The target is the flagellar protein FliT from Paenibacillus, possibly just one domain of it.

Target sequence: MDNVIDQLEEITQSIMVSLSHSSFEDLENFVEERQRIIDHINHLKLEKPITSEQFIRLQEILKCDPLILDKMLELKNEASNWLQQRGQAKVRSHAYEMVYTPDSILMDKKN

Starting nanobody, numbered sequentially along the chain: QVQLQESGGGLVQAGGSLRLSCAASGNTSRNKAMGWYRQAPGKEREFVAAILWRNRLNYADSVKGRFTISRDNAKNTVYLQMNSLKPEDTAVYYCASGLLRYWGQGTQVTVSS

Here is the predicted structure of the unmutated complex.
């Protein structure tokens, strides 16, 4: 469990430290990697409960999600406006399919 | 917990150079992404440069080509080499890590015209 939380912390630190200068591709890659790691954490939770220390770590990491989501929305809107100004079709938004689940890990701790 | 200590600030003439250091101590093994921010009087703190995992580098447009971030993992130290300094670079420079939770105390950089 601690190794998987370390992976989540590493990718979240990297995106947060330079969020204002991240490309949409950087954010897409983060979302995909984040989802794989969250799925792994949820799988490990089925076998044994997370500790209070692990819960606090996850809570602190996942507090970054709204800021990251806001940046993704900002860049998506900028891309859409830019393409409309050039007479292009609307922006393809495949990468925004991320399911925002910051509380799914935390809510299961009560059980 | 991580403690960050900046050094290397000072007074320099326009066109000059300075090298800032950020020494990290404490539980540094999990805090691999490091960044530099700066704040001029009456302005919001702004991003300057970052060194990420796998040594990816990001720079603010205003410093690209003039500033270089680097890291010495053996010393747990991140550097900001600042060349071709301008009066608008005058600010307190902060290093940050740990989801931007850990910050140094700042080091003053003053660039005279």
């Amino acid at each position: 469990m601690d190794n998987v939380i370390d992976q989540l912390e590493e990718i979240t630190q990297s995106i947060m430290v330079s969020l204002s200068h991240s490309s949409f591709e950087d954010l897409e890659n983060f979302v995909e990697e984040r989802q794989r790691i969250i799925d792994h954490i949820n799988h490990l939770k089925l076998e044994k409960p997370i500790t209070s220390e692990q819960f606090i770590r996850l809570q602190e990491i996942l507090k970054c999600d709204p800021l990251i989501l806001d940046k993704m929305l900002e860049l998506k809107n900028e891309a859409s406006n830019w393409l409309q100004q050039r007479g292009q079709a609307k922006v393809r938004s495949h990468a925004y399919e991320m399911v925002y689940t910051p509380d799914s890990i935390l809510m299961d701790k009560k059980n | 917990q991580v403690q960050l200590q900046e050094s290397g600030g000072g007074l320099v003439q326009a066109g000059g150079s300075l090298r800032l250091s950020c020494a990290a101590s404490g539980n540094t093994s999990r805090n691999k992404a490091m960044g530099w921010y700066r704040q001029a009087p009456g302005k919001e703190r702004e991003f300057v440069a970052a060194i990420l995992w796998r040594n990816r580098l990001n720079y603010a447009d205003s410093v690209k080509g003039r500033f270089t971030i680097s890291r010495d993992n053996a010393k747990n130290t991140v550097y900001l080499q600042m060349n071709s300094l301008k009066p608008e670079d005058t600010a307190v420079y902060y290093c940050a890590s740990g989801l931007l939770r850990y910050w140094g105390q700042g080091t003053q950089v003053t660039v005279s015209s």

The structures and changes in binding described here all come from computation, with nothing measured.

Q: Can I order the L99T, L100W variant without worrying about losing binding?

A: No, predicted binding drops sharply. In the starting design, CDR3's L99 rests against target T12, Q13, I61 and C64, and L100 against target V17. The variant cannot be placed reliably, so perhaps this patch tolerates the smaller, polar threonine or the bulky tryptophan poorly.

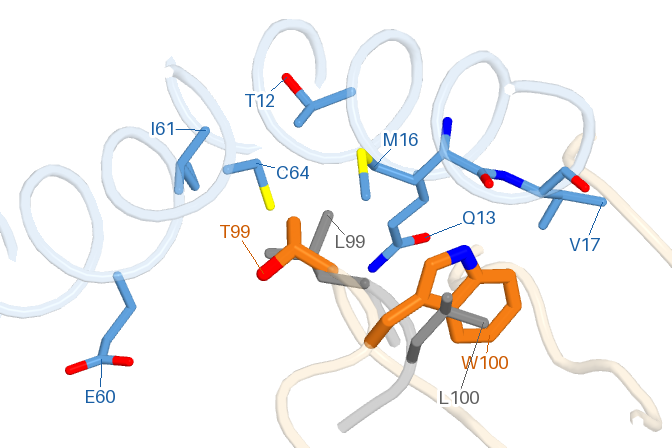
L99T and L100W near target T12, Q13, V17 and C64, with old side chains gray, new ones orange and target residues blue. Throughout, dashed lines are the polar contacts of just the one model drawn; only those that persist from model to model count as bonds in the text.

Q: Is the K32Y, L99H variant going to bind the target worse?

A: Yes, far worse in the prediction, with no dependable placement. CDR1's K32 forms a salt bridge with target E10, which tyrosine cannot do, and histidine puts a polar ring in L99's partly greasy site. Either could be responsible.

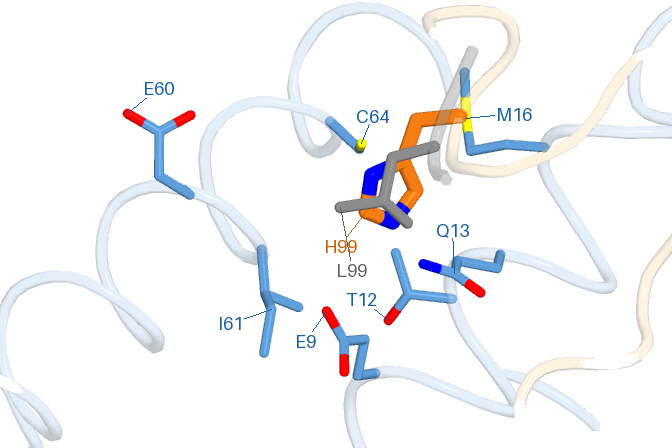
L99H with target T12, Q13, I61 and C64.

Q: Would swapping the running best for the W53T, N58D variant improve our hit?

A: Yes, a predicted improvement. In CDR2, T53 gives up tryptophan's contact with target I11, but still touches E10 and adds a second hydrogen bond to S14. D58 hydrogen-bonds to target H21, whereas asparagine bonded to S18. Small polar groups seem to suit this polar stretch of helix, and both replacements carry forward.

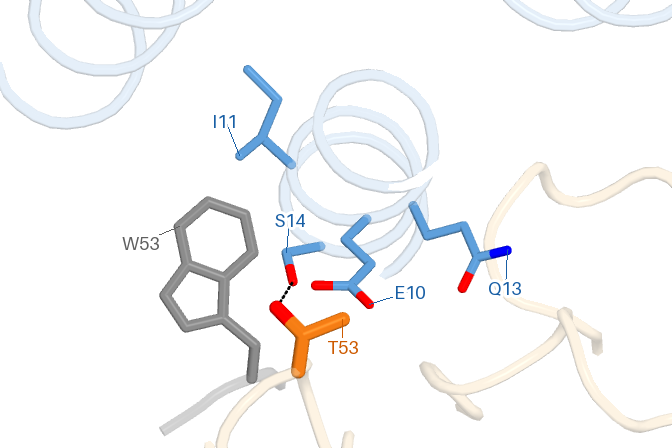
W53T with target E10, I11 and S14.

Q: Can I order R30F, G98V, L99Y without risking binding?

A: No, binding likely drops. R30 lies against target E9 and R57, with a backbone hydrogen bond to Q13, while F30 finds no lasting partner. V98 fits more closely than glycine against target Q13 and V17, and Y99 hydrogen-bonds to Q13. However, the binder shifts and its K32 loses target E10 and Q13, which may outweigh those gains.

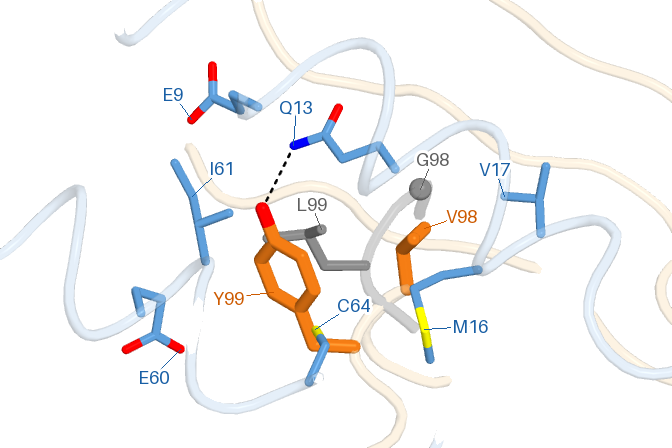
L99Y and G98V with target Q13, M16, V17 and C64.

Q: Is the S97D, R101E variant expected to bind worse?

A: Yes, much worse, and its position on the target is uncertain. CDR3's R101 pairs with target E60, so glutamate would turn attraction into repulsion. S97 only grazes target V17, an unpromising hydrophobic neighbor for aspartate.

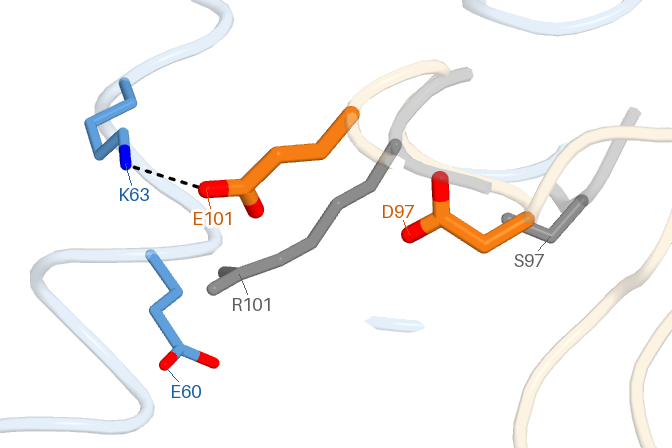
R101E and S97D with target E60 and K63.

Q: Would switching to L52F, D58P improve our hit?

A: No, a predicted setback. L52 covers target S14 and V17, whereas phenylalanine leaves V17 for E10. Proline loses D58's hydrogen bond to target H21, and the binder's T53 lets go of E10 and S14. Losing these polar links plausibly costs binding.

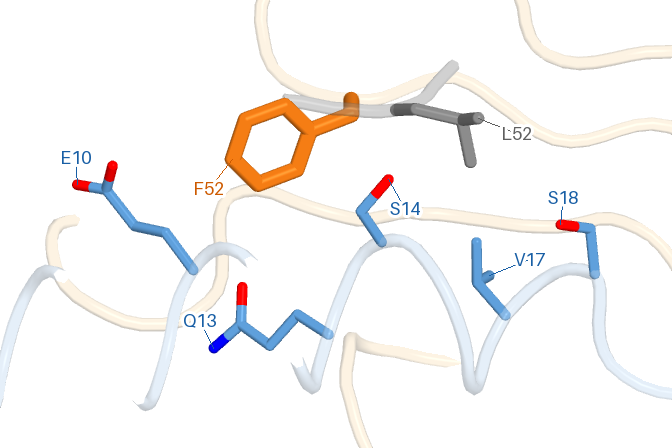
L52F with target E10, S14 and V17.

Q: Can I order A50M, L100I and expect to keep binding?

A: No, computed binding falls steeply, and no trustworthy arrangement emerges. The binder's A50 just brushes target V17, and L100 lies against M16 and V17. Methionine's length or isoleucine's branching near the backbone might crowd this patch, although both are hydrophobic.

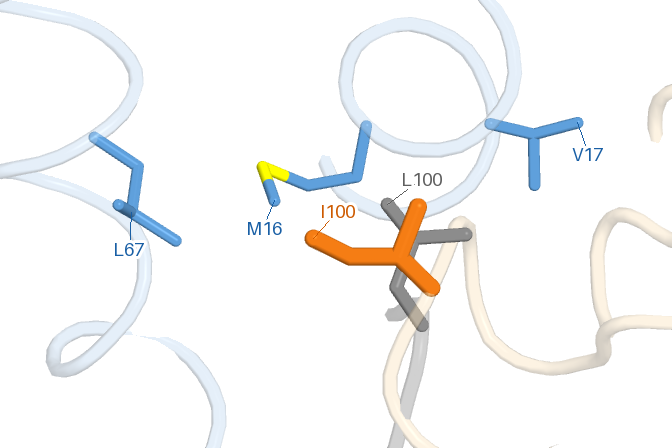
L100I laid onto the earlier design's pose, with target M16, V17 and L67.

Q: Will the K32S, D58Y variant bind worse?

A: Yes, far worse by prediction, again without a reliable placement. Serine lacks the reach and charge of K32 for target E10, while tyrosine puts a large ring where D58 meets target H21. Their effects cannot be separated.

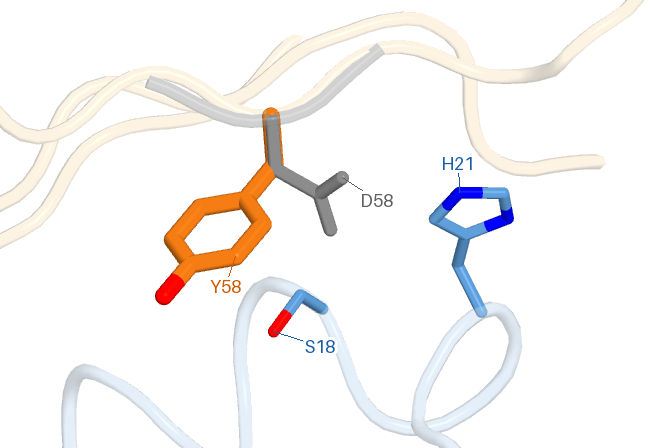
D58Y laid onto the earlier design's pose, with target S18 and H21.

Q: Would swapping in D58L, L99V improve our hit?

A: No, a large predicted setback. V99 keeps leucine's contacts with target T12, Q13 and C64, but L58 cannot hydrogen-bond to target H21 and only skims S14 and V17. The binder shifts, breaking its K32 salt bridge to target E10 and its R30 backbone bond to Q13. The disturbance thus reaches CDR1, which may explain the drop.

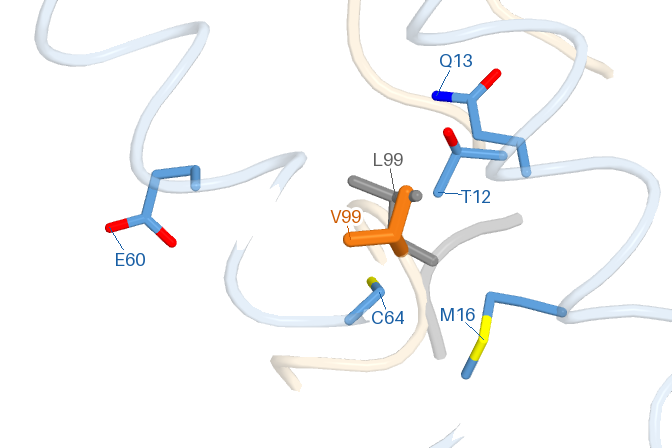
L99V with target T12, Q13 and C64.

Q: Can I order Y59L, S97Y without losing binding?

A: No, binding likely drops a long way, and the model cannot settle on a complex. Y59 bonds to target H21 through its backbone, which leucine could also do, so that contact explains little. Tyrosine may be too large where S97 approaches target V17.

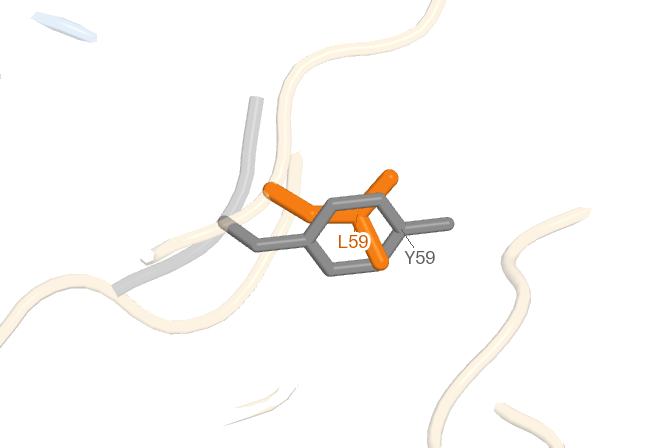
Y59L, with no target residue near enough to draw.

Q: Is R30K, G35S, R101Y going to bind worse?

A: Yes, much worse as modelled. K30 loses arginine's contacts despite keeping its charge, and S35, like glycine, hardly reaches target V17. Y101 hydrogen-bonds to the backbone of target E60 and C64 but sacrifices the E60 salt bridge. The binder's K32 also trades target E10 for E9 and loses its backbone bond to Q13. The new bonds apparently fail to compensate.

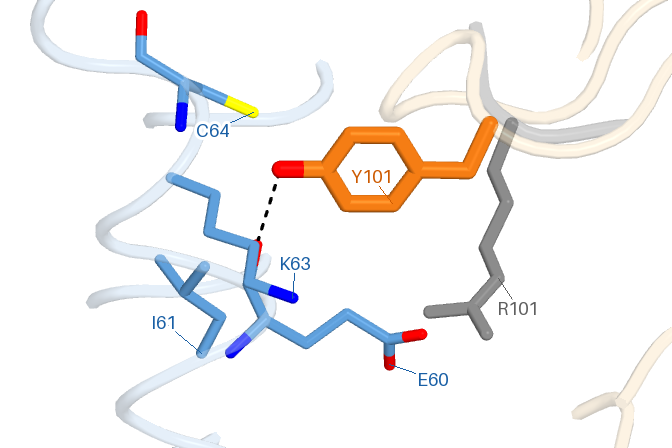
R101Y with target E60, K63 and C64.

Q: Would replacing the running best with K32R, L99P improve our hit?

A: No, a computed setback. R32 preserves the salt bridge to target E10 and the backbone bond to Q13. P99 keeps target Q13 but loses T12 and C64, and the binder's L52 leaves V17. Reduced surface coverage is a reasonable explanation.

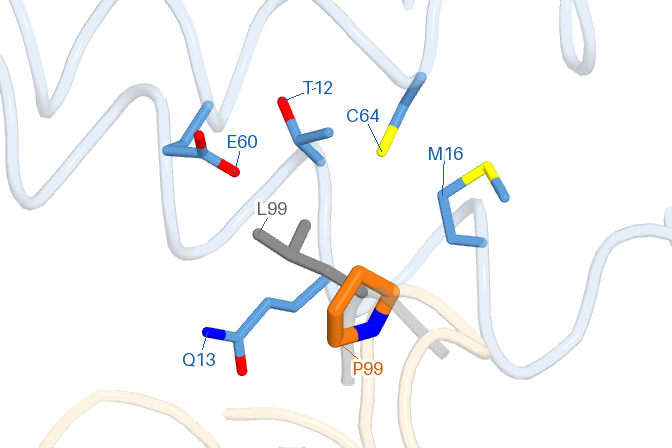
L99P with target T12, Q13 and C64.

Q: Can I order A33S, L52H without worrying about binding?

A: Yes, binding is predicted to improve. S33 keeps alanine's contacts with target Q13 and V17. H52 leaves target V17 but stays against S14 and hydrogen-bonds to S18, as D58 now does too. The binder's T53 moves its hydrogen bonding from target S14 to E10, and K32 loses its E10 salt bridge, so that bridge seems dispensable. Better pairing with S18 may help. Both replacements join the running best.

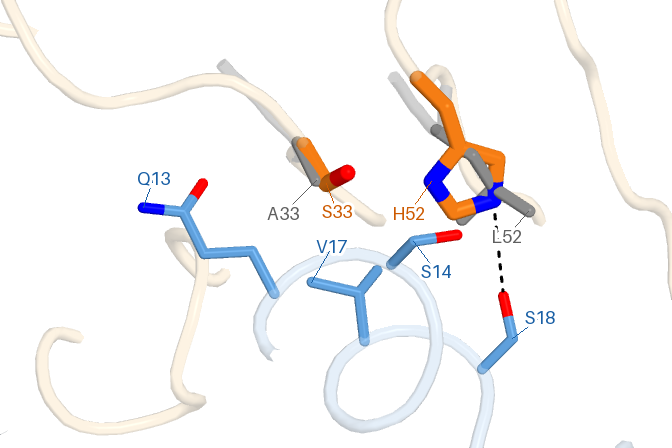
A33S and L52H with target Q13, S14, V17 and S18.

Q: Is the H52S, R56N variant going to bind worse?

A: Yes, far worse in the prediction. S52 loses histidine's hydrogen bond to target S18 and scarcely meets S14. N56 loses the bond arginine now makes to target S14. Both replacements are polar but shorter, suggesting that reach matters here.

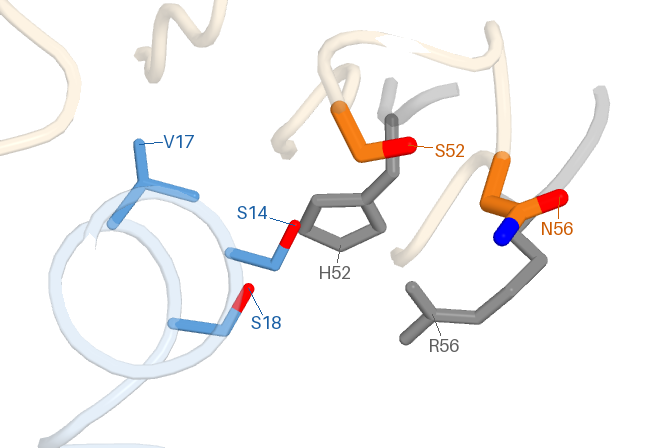
H52S and R56N with target S14, V17 and S18.

Q: Would swapping the running best for N31H, T53Y, L99Y improve our hit?

A: Yes, a predicted improvement. H31, like asparagine, only brushes target Q13, and Y53 touches target E10 without threonine's hydrogen bond. Y99 adds target M16 to leucine's contacts with T12, Q13, I61 and C64. In CDR1, S29 takes over R30's backbone bond to target Q13. R30 leaves the like-charged target R57 for a salt bridge with E60, and K32 pairs with target D6. Broader coverage and better charge pairing may both contribute, though L99Y also appeared in a losing variant, so context matters. All three carry forward.

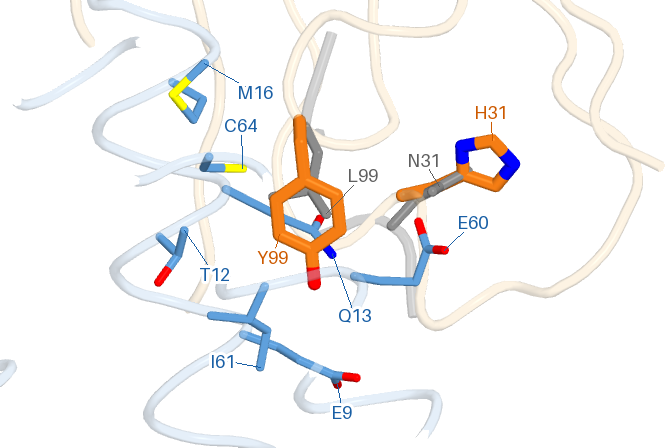
L99Y and N31H with target T12, Q13, M16, I61 and C64.

Q: Can I order Y53W, Y59N, L100Y without losing binding?

A: No, expected binding drops sharply. W53 gains a hydrogen bond to target E10, but N59 loses the backbone bond to H21, and Y100 abandons M16 for K63. The binder's S29, S33 and H52 also lose hydrogen bonds to target Q13, S14 and S18, respectively. These widespread losses probably outweigh the gains.

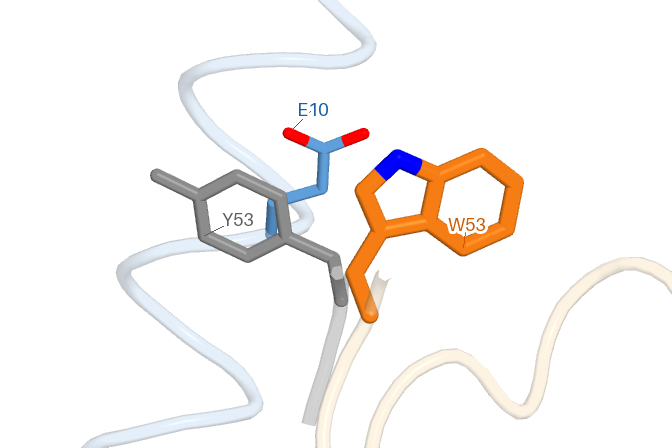
Y53W with target E10.

The best design overall combines N31H, A33S, L52H, W53Y, N58D and L99Y. It is predicted to bind far better than the start, with a confidently modelled interface.

Final sequence: QVQLQESGGGLVQAGGSLRLSCAASGNTSRHKSMGWYRQAPGKEREFVAAIHYRNRLDYADSVKGRFTISRDNAKNTVYLQMNSLKPEDTAVYYCASGYLRYWGQGTQVTVSS

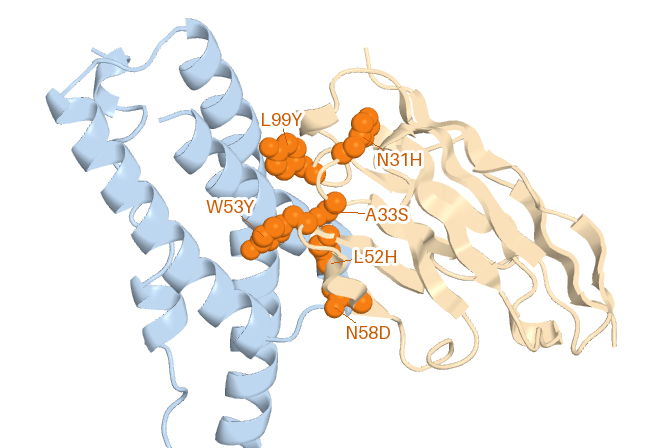
The final complex, with the target pale blue, the binder pale orange and side chains that differ from the start as orange spheres.

The predictions favor a binder that follows the target's helical face from D6 to H21 and reaches across to E60 and C64. Since replacements always came in groups, each individual preference is an inference.

In CDR1, they favor backbone hydrogen bonds to target Q13, a small residue at 33, and K32 to pair with target D6 and E9. Arginines at binder positions 30 and 101 suit target E60. In CDR2, polar side chains with enough reach, H52, R56 and D58, serve target S14 and S18, while Y53 lies against E10. The binder's Y59 backbone and framework F47 meet target H21, and framework Y37 bonds to the backbone of V17. In CDR3, leucine or, in the right setting, tyrosine at 99 covers target T12, Q13, I61 and C64, with L100 against M16.

The predictions discourage removing the binder's positive charges at 30, 32 and 101, shrinking 99, replacing L100, enlarging 50 or 97 beside target V17, and putting nonpolar or bulky residues at 58.